A site that mixes hydrophobic side chains with histidines and charges of both signs poses a double problem: a binder must cover the nonpolar surface while offering the polar groups partners to replace water. The site examined here belonged to a DUF309 domain-containing protein from Acidobacteriota.

Target sequence: MNDSEFVRAVERCEFPKESFHHRDHIRLAWIYLRQCDRGEAERRMADTIRRFAAHHGVTDKYHETITLAWMRLVAHALAQAPDAALQDLVGRVPSLLDKNAIAEYYSDAVLQSDAAKSAWAEPDKRPLP

Starting design, an 81-residue minibinder: SRRRREREREEYRRRQERFLRRLEALERELEGADAEEAVRRLRAAYIDFQDSPIYTSPFEWEFEQEVAREYYRVLRRFERR

The predicted pose of the binder on its target:
């Protein structure tokens, strides 16, 4: 599935939730960050993932802080290699595929809080790059 | 439904248990390996384990943290060599 087909499938909620992995979150982030500035990319990602979760009946699994934290991590990696294809980006920064890597920045207490799920929370361990 | 949730939960727990057993085996196998190679293999195994649908586990965060603690304990052991 090429990038345009992928983005359309996710945005139209035609992508199956049983097939949506962390790798697909990272791919979507990479696509949005190449298309627009970080602020707009973050807004699009949050909107798309919220709609996806709602459509598939898993709204309680949406997590705004995790969603936006990954946007910042991908944006930082991309800033170091602006023209990188996705495979090259994750090869240079393997932690992008480790969905638990945000634990370097956030405690379990913050990530499990209702506040962090519904709105942006600042990291409590180490600043995001 | 409640029964579907319980089956999904049990399936996820079995997946975690299989990975933890594999991690123990890798820890033994990698005892004499080069540190850089050991870290590479451990990361690949963990990324492969994590390659599961985000929205299908009722206990995704809690169960992932239990596995993550053991994974990082093992990873750090080889990173320090």
């Amino acid at each position: 599935m090429n990038d345009s087909e992928f983005v359309r499938a996710v945005e139209r909620c035609e992508f199956p939730k049983e097939s949506f992995h962390h790798r697909d979150h990272i791919r979507l982030a990479w696509i949005y960050l190449r298309q627009c500035d970080r602020g707009e990319a973050e807004r699009r990602m949050a909107d798309t993932i919220r709609r996806f979760a709602a459509h598939h009946g898993v709204t309680d699994k949406y997590h705004e802080t995790i969603t936006l934290a990954w946007m910042r991590l991908v944006a930082h990696a991309l800033a170091q290699a602006p023209d990188a294809a996705l495979q090259d980006l994750v090869g240079r920064v393997p932690s992008l595929l480790d969905k638990n890597a945000i634990a370097e920045y956030y405690s379990d207490a913050v990530l499990q809080s209702d506040a962090a799920k519904s709105a942006w929370a600042e990291p409590d361990k180490r600043p995001l790059p | 439904s409640r029964r579907r949730r319980e089956r999904e939960r049990e399936e996820y727990r079995r997946r975690q248990e299989r990975f933890l057993r594999r991690l123990e085996a890798l820890e033994r196998e990698l005892e004499g390996a080069d540190a850089e190679e050991a870290v590479r293999r451990l990361r690949a195994a963990y990324i492969d384990f994590q390659d599961s649908p985000i929205y299908t586990s009722p206990f995704e965060w809690e169960f992932e943290q239990e596995v993550a603690r053991e994974y990082y304990r093992v990873l750090r052991r080889f990173e320090r060599r």

All structures and binding changes were computed from modelled interfaces, and none was measured. Each candidate carried one substitution in the binder and was compared with the working design, the best found up to that point.

## Candidate 1: Gln65→His

Gln65, in binder helix 3, only brushed the target's Asn100 and Asp108. Gln65→His was predicted to reduce affinity sharply and was discarded. No reliable bound arrangement emerged. The rigid ring may have fitted less well than a flexible amide, although such light contacts hardly explained so large a loss.

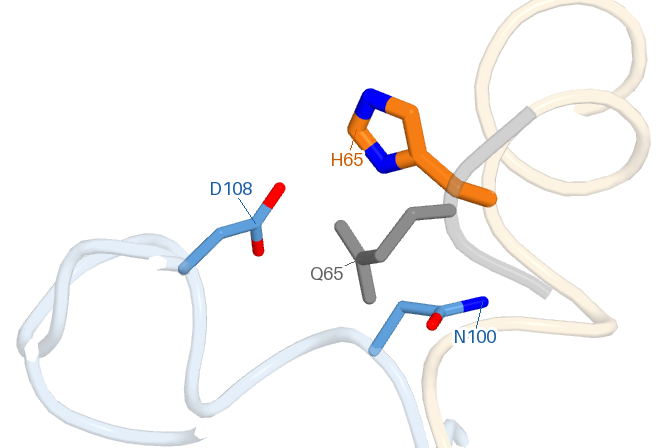
Gln65→His beside target Asn100 and Asp108, with the old side chain gray, the new one orange and target residues blue. Each close-up shows one of several predicted models, with close polar atoms joined by dashes; the text goes by what most predictions agree on, which may be fewer bonds.

## Candidate 2: Asp51→Leu

Asp51, in the loop between binder helices 2 and 3, lay against target His21 and hydrogen-bonded to it. For predicted binding, Asp51→Leu was very harmful, so aspartate stayed. The variant could not be placed with confidence, plausibly because a leucine side chain cannot form that hydrogen bond.

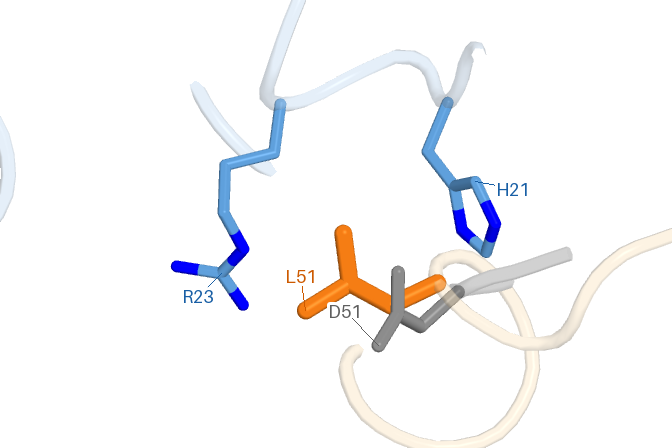
Asp51→Leu, overlaid on the earlier pose, near target His21 and Arg23.

## Candidate 3: Trp61→Thr

Trp61 of binder helix 3 rested against target Leu111. With Trp61→Thr, modelled binding was much poorer, and tryptophan was retained. The binding mode became uncertain. Threonine was probably too short to replace the hydrophobic surface of the indole ring.

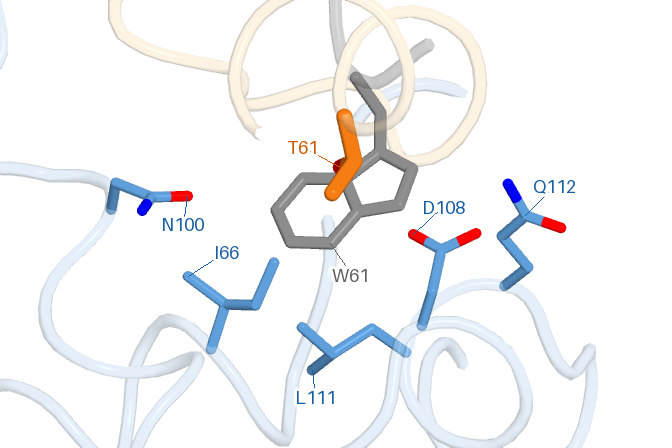
Trp61→Thr with target Ile66, Asn100, Asp108, Leu111 and Gln112.

## Candidate 4: Tyr55→Asp

The binder loop's Tyr55 nestled among the target's Phe20, Phe52, Val58 and Lys61 and hydrogen-bonded to its His25. With Tyr55→Asp, the binder was expected to bind far less tightly, and the substitution was dropped. No dependable complex was obtained. Removing the ring likely cost packing while placing a charge in a largely nonpolar pocket.

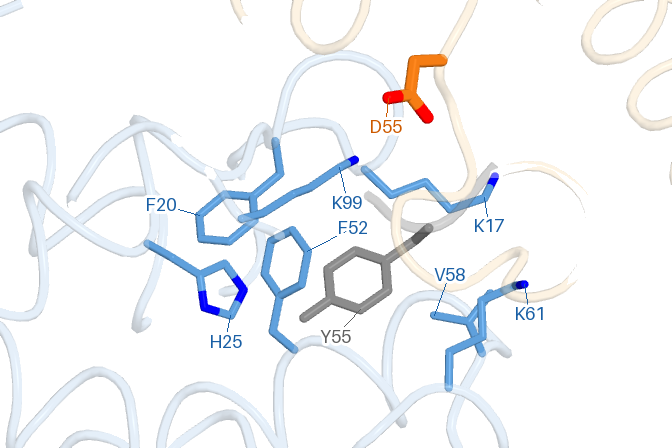
Tyr55→Asp, overlaid on the earlier pose, among target Phe20, His25, Phe52, Val58 and Lys61.

## Candidate 5: Ser52→Arg

Ser52, in the binder loop, hydrogen-bonded through its backbone to target His21. In the Ser52→Arg variant, predicted binding was stronger, and this became the working design. Arginine made only glancing contact with His21, so direct contacts did not explain the gain. An effect on loop conformation was one possibility.

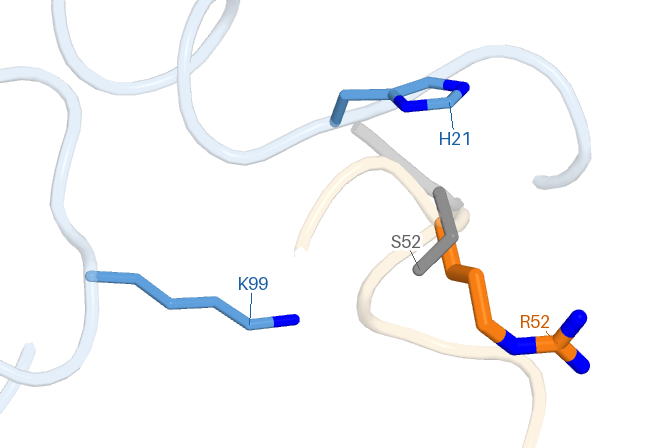
Ser52→Arg near target His21 and Lys99.

## Candidate 6: Glu60→Leu

Glu60, in binder helix 3, formed a salt bridge with target Lys99. Glu60→Leu was predicted to leave affinity about the same and was not adopted. Leucine found no lasting contact with the target. The lost bridge therefore seemed to contribute little, as is common when water competes for an ion pair.

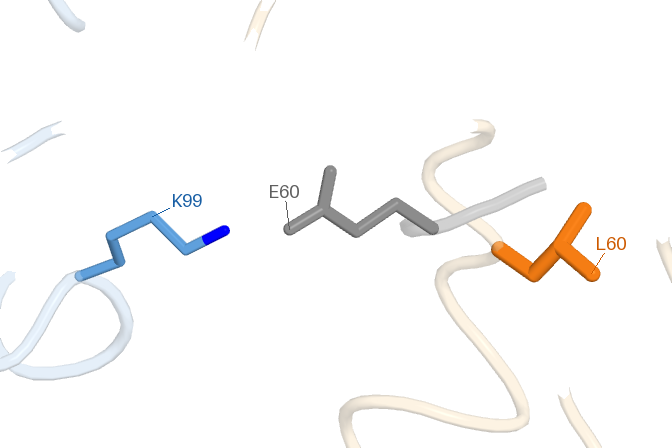
Glu60→Leu beside target Lys99.

## Candidate 7: Arg43→Tyr

Arg43 of binder helix 2 just grazed target Pro94. Arg43→Tyr was beneficial for computed binding and was carried forward alongside Arg52. Tyrosine lay against Pro94 and hydrogen-bonded to its backbone. Binder Ile47 also gained contact with target Asp98, and binder Gln50 a hydrogen bond to the backbone of target Lys99. Aromatic rings pair well with proline, and this anchor may have seated the helix better.

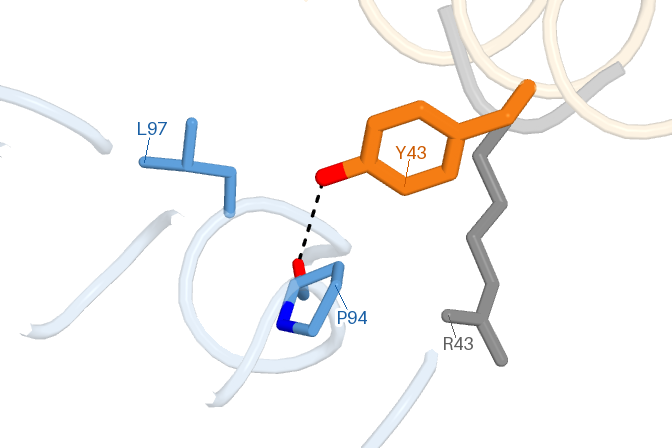
Arg43→Tyr with target Pro94 and Leu97.

## Candidate 8: Ile54→Phe

Ile54 of the binder loop fitted against the target's Phe20, His21, His22 and His25, sharing a main-chain hydrogen bond with Phe20. After Ile54→Phe, binding was predicted to be much poorer, so isoleucine remained. The variant had no trustworthy placement, suggesting that this snug spot could not accommodate a larger, flat ring, however hydrophobic.

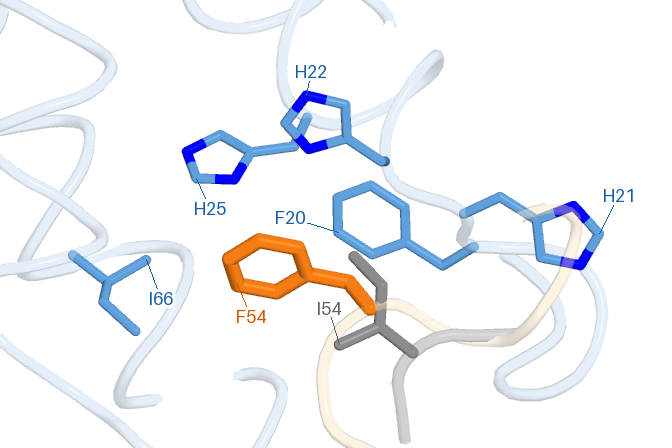
Ile54→Phe among target Phe20, His21, His22, His25 and Ile66.

## Candidate 9: Asp51→Glu

In the working design, binder Asp51 touched and hydrogen-bonded to target His21 and also formed a salt bridge with target Arg23. With Asp51→Glu, the binder was expected to bind far less tightly, and the candidate was rejected. Its bound position was unresolved. Since glutamate preserved the charge and leucine roughly the size, the position appeared to need both a carboxylate and a short reach.

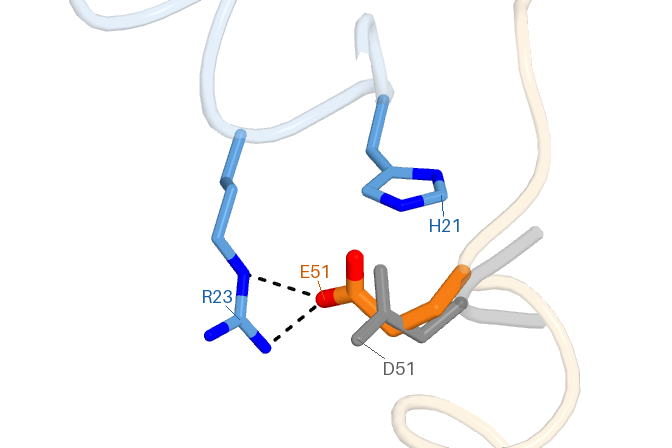
Asp51→Glu beside target His21 and Arg23.

## Candidate 10: Pro53→Gly

The binder loop's Pro53 leaned on target Glu18 and His21. In the Pro53→Gly variant, modelled binding was much weaker, and proline was kept. Glycine only skimmed target Phe20, His21, His22 and Lys99. Some contacts formed elsewhere, but the losses included the hydrogen bonds from binder Asp51's side chain to target His21 and from binder Ile54 to target Phe20. Proline's rigidity probably held the loop in register.

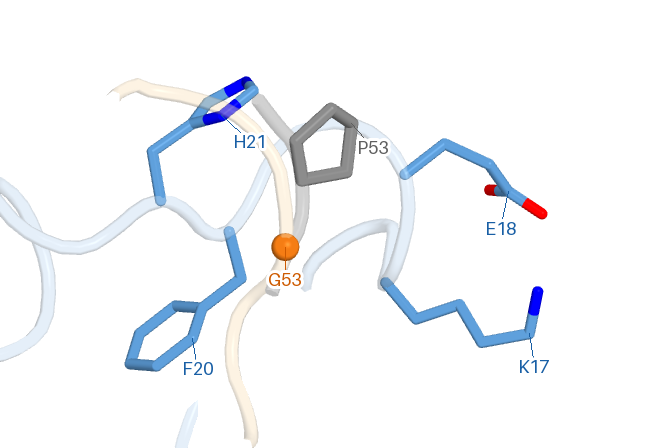
Pro53→Gly with target Lys17, Glu18, Phe20 and His21.

## Candidate 11: Arg52→Lys

Arg52 of the binder loop made only marginal contact with target His21. Arg52→Lys was predicted to reduce affinity and was set aside. Lysine's backbone hydrogen-bonded to His21, while binder Gln50 lost its backbone bond to target Lys99 and binder Tyr55 exchanged contact with target Lys61 for His25. Positive charge alone apparently did not reproduce arginine's effect.

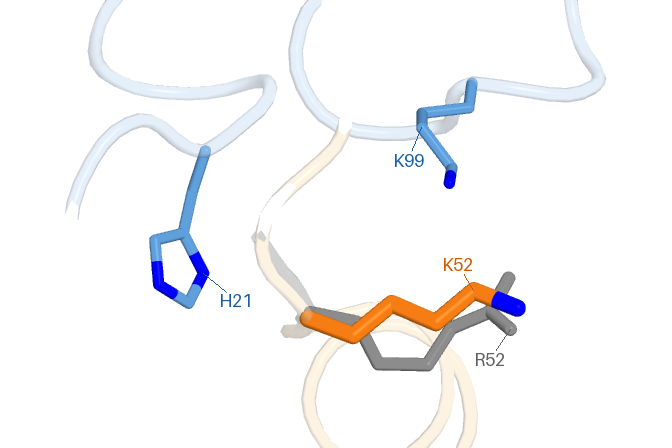
Arg52→Lys near target His21 and Lys99.

## Candidate 12: Thr56→Glu

Thr56, in the binder loop, sat against target Lys17 and Glu18. Thr56→Glu was harmful to predicted binding and was not kept. Glutamate merely brushed target Lys61, although binder Glu64 gained a salt bridge with target Lys99. Lost packing, perhaps with repulsion from target Glu18, was the likely cost.

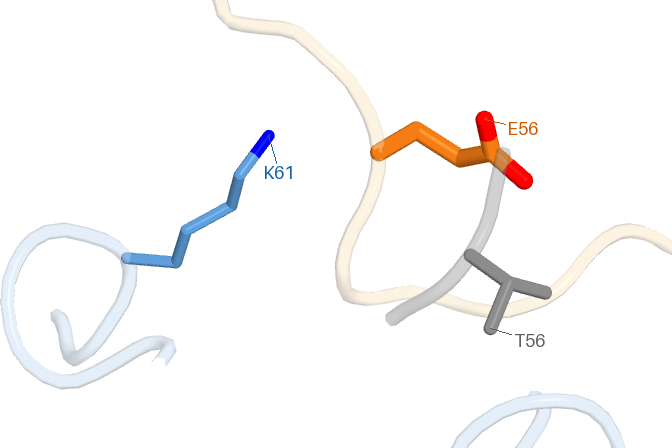
Thr56→Glu near target Lys61, with the earlier binder overlaid on the new pose.

## Candidate 13: Gln50→Glu

Gln50 of binder helix 2 pressed against target Asp98 and Lys99 and hydrogen-bonded to both. With Gln50→Glu, computed binding was far poorer, so glutamine stayed. Glutamate bonded to the target's Lys99 backbone and Asn100, but brought its negative charge close to Asp98. Replacing a hydrogen-bond donor with a repelling carboxylate probably outweighed the polar contacts gained elsewhere.

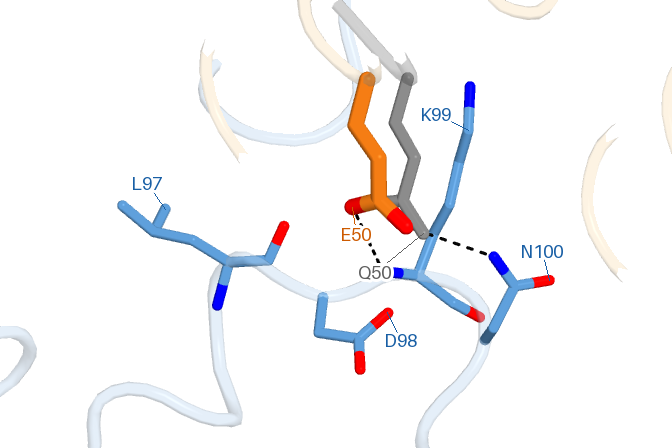
Gln50→Glu with target Leu97, Asp98, Lys99 and Asn100.

## Candidate 14: Arg52→Ser

Binder Arg52 still scarcely reached target His21. With Arg52→Ser, which restored the starting loop residue in the presence of Tyr43, the binder was expected to bind much less tightly, and arginine was retained. The binder shifted, leaving serine in faint contact with target His21, His22 and Lys99. Despite new polar contacts elsewhere, binder Thr56 lost its hold on target Lys17 and Glu18. This suggested that arginine helped indirectly, by positioning the loop.

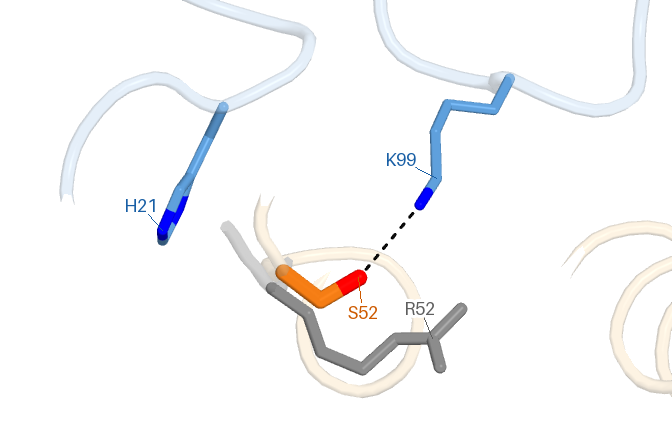
Arg52→Ser near target His21 and Lys99.

## Candidate 15: Tyr55→Trp

The binder loop's Tyr55 occupied the pocket lined by target Phe20, Phe52, Val58 and Lys61. In the Tyr55→Trp variant, predicted binding was far weaker, and the working design stood. Tryptophan reached target Lys17, Ile49 and Ala53 but left Phe20. Binder Thr56 lost its packing, and binder Ser57 its backbone hydrogen bond to target Lys61. The larger ring seemingly made room at its neighbours' expense.

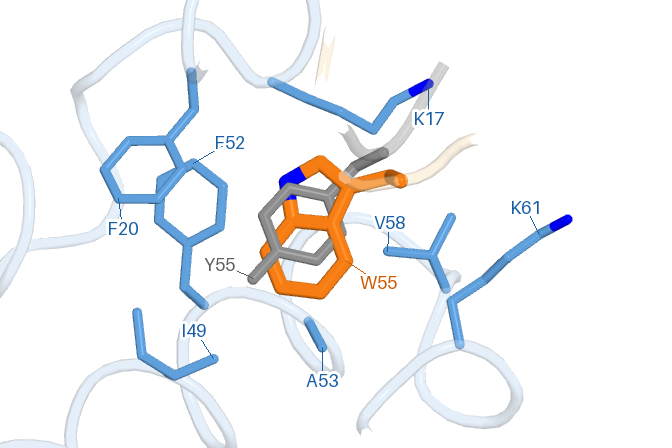
Tyr55→Trp among target Lys17, Phe20, Ile49, Phe52, Ala53, Val58 and Lys61.

## Candidate 16: Glu64→Leu

Glu64 of binder helix 3 had paired with target Lys99 at the start but held no persistent contact in the working design. Glu64→Leu was predicted to enhance affinity and was adopted. Leucine settled against target Lys99 and Asn100, and binder Tyr46 gained a hydrogen bond to target Asp98. Binder Trp61 traded contact with target Gln112 for Asn100 and Ile102, while binder Gln65 lost packing against target Asp108. Covering lysine's hydrocarbon stem probably offered more than an intermittent salt bridge.

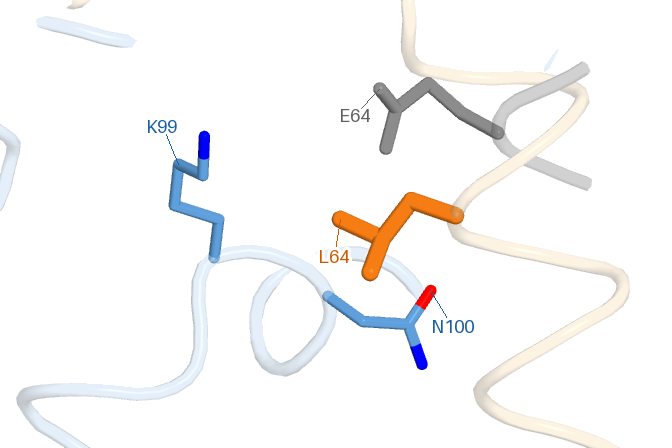
Glu64→Leu beside target Lys99 and Asn100.

## The resulting design

The best design combined Arg43→Tyr/Ser52→Arg/Glu64→Leu. It was predicted to bind far better than the starting design, and its interface was modelled with confidence.

Final sequence: SRRRREREREEYRRRQERFLRRLEALERELEGADAEEAVRRLYAAYIDFQDRPIYTSPFEWEFLQEVAREYYRVLRRFERR

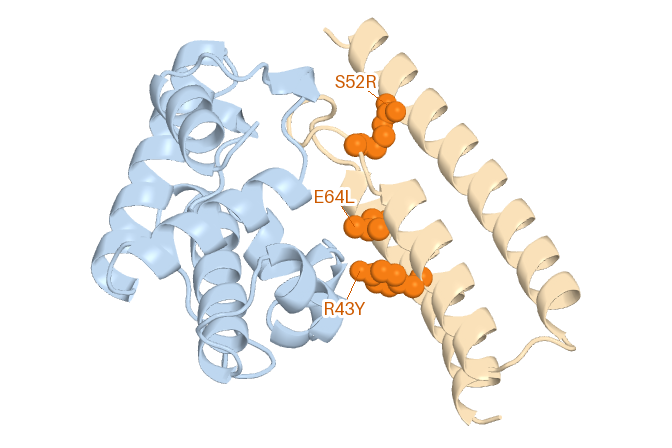
The final complex, with the target pale blue, the binder pale orange and the side chains from Arg43→Tyr/Ser52→Arg/Glu64→Leu as orange spheres.

## What the predictions favored

The predictions favored a closely fitted binder loop: a short carboxylate at 51 for target His21 and Arg23, rigid proline at 53, isoleucine at 54, tyrosine at 55 in the pocket by target Phe20 and Phe52, and compact threonine at 56. Arginine was preferred at binder position 52, for reasons its contacts left unclear.

On the binder's helices, they favored tyrosine at 43 against target Pro94, a neutral amide at 50 beside target Asp98, and leucine at 64 over target Lys99 and Asn100. Tryptophan at 61 and glutamine at 65, both hydrogen-bonded to target Asp108 in the final model, were also worth keeping, whereas the salt bridge from position 60 appeared dispensable.

The changes to avoid were new negative charges at binder positions 50, 55 and 56, larger side chains at 51, 54 and 55, a small one at 61, and glycine at 53. In the loop, even chemically conservative substitutions lowered predicted affinity.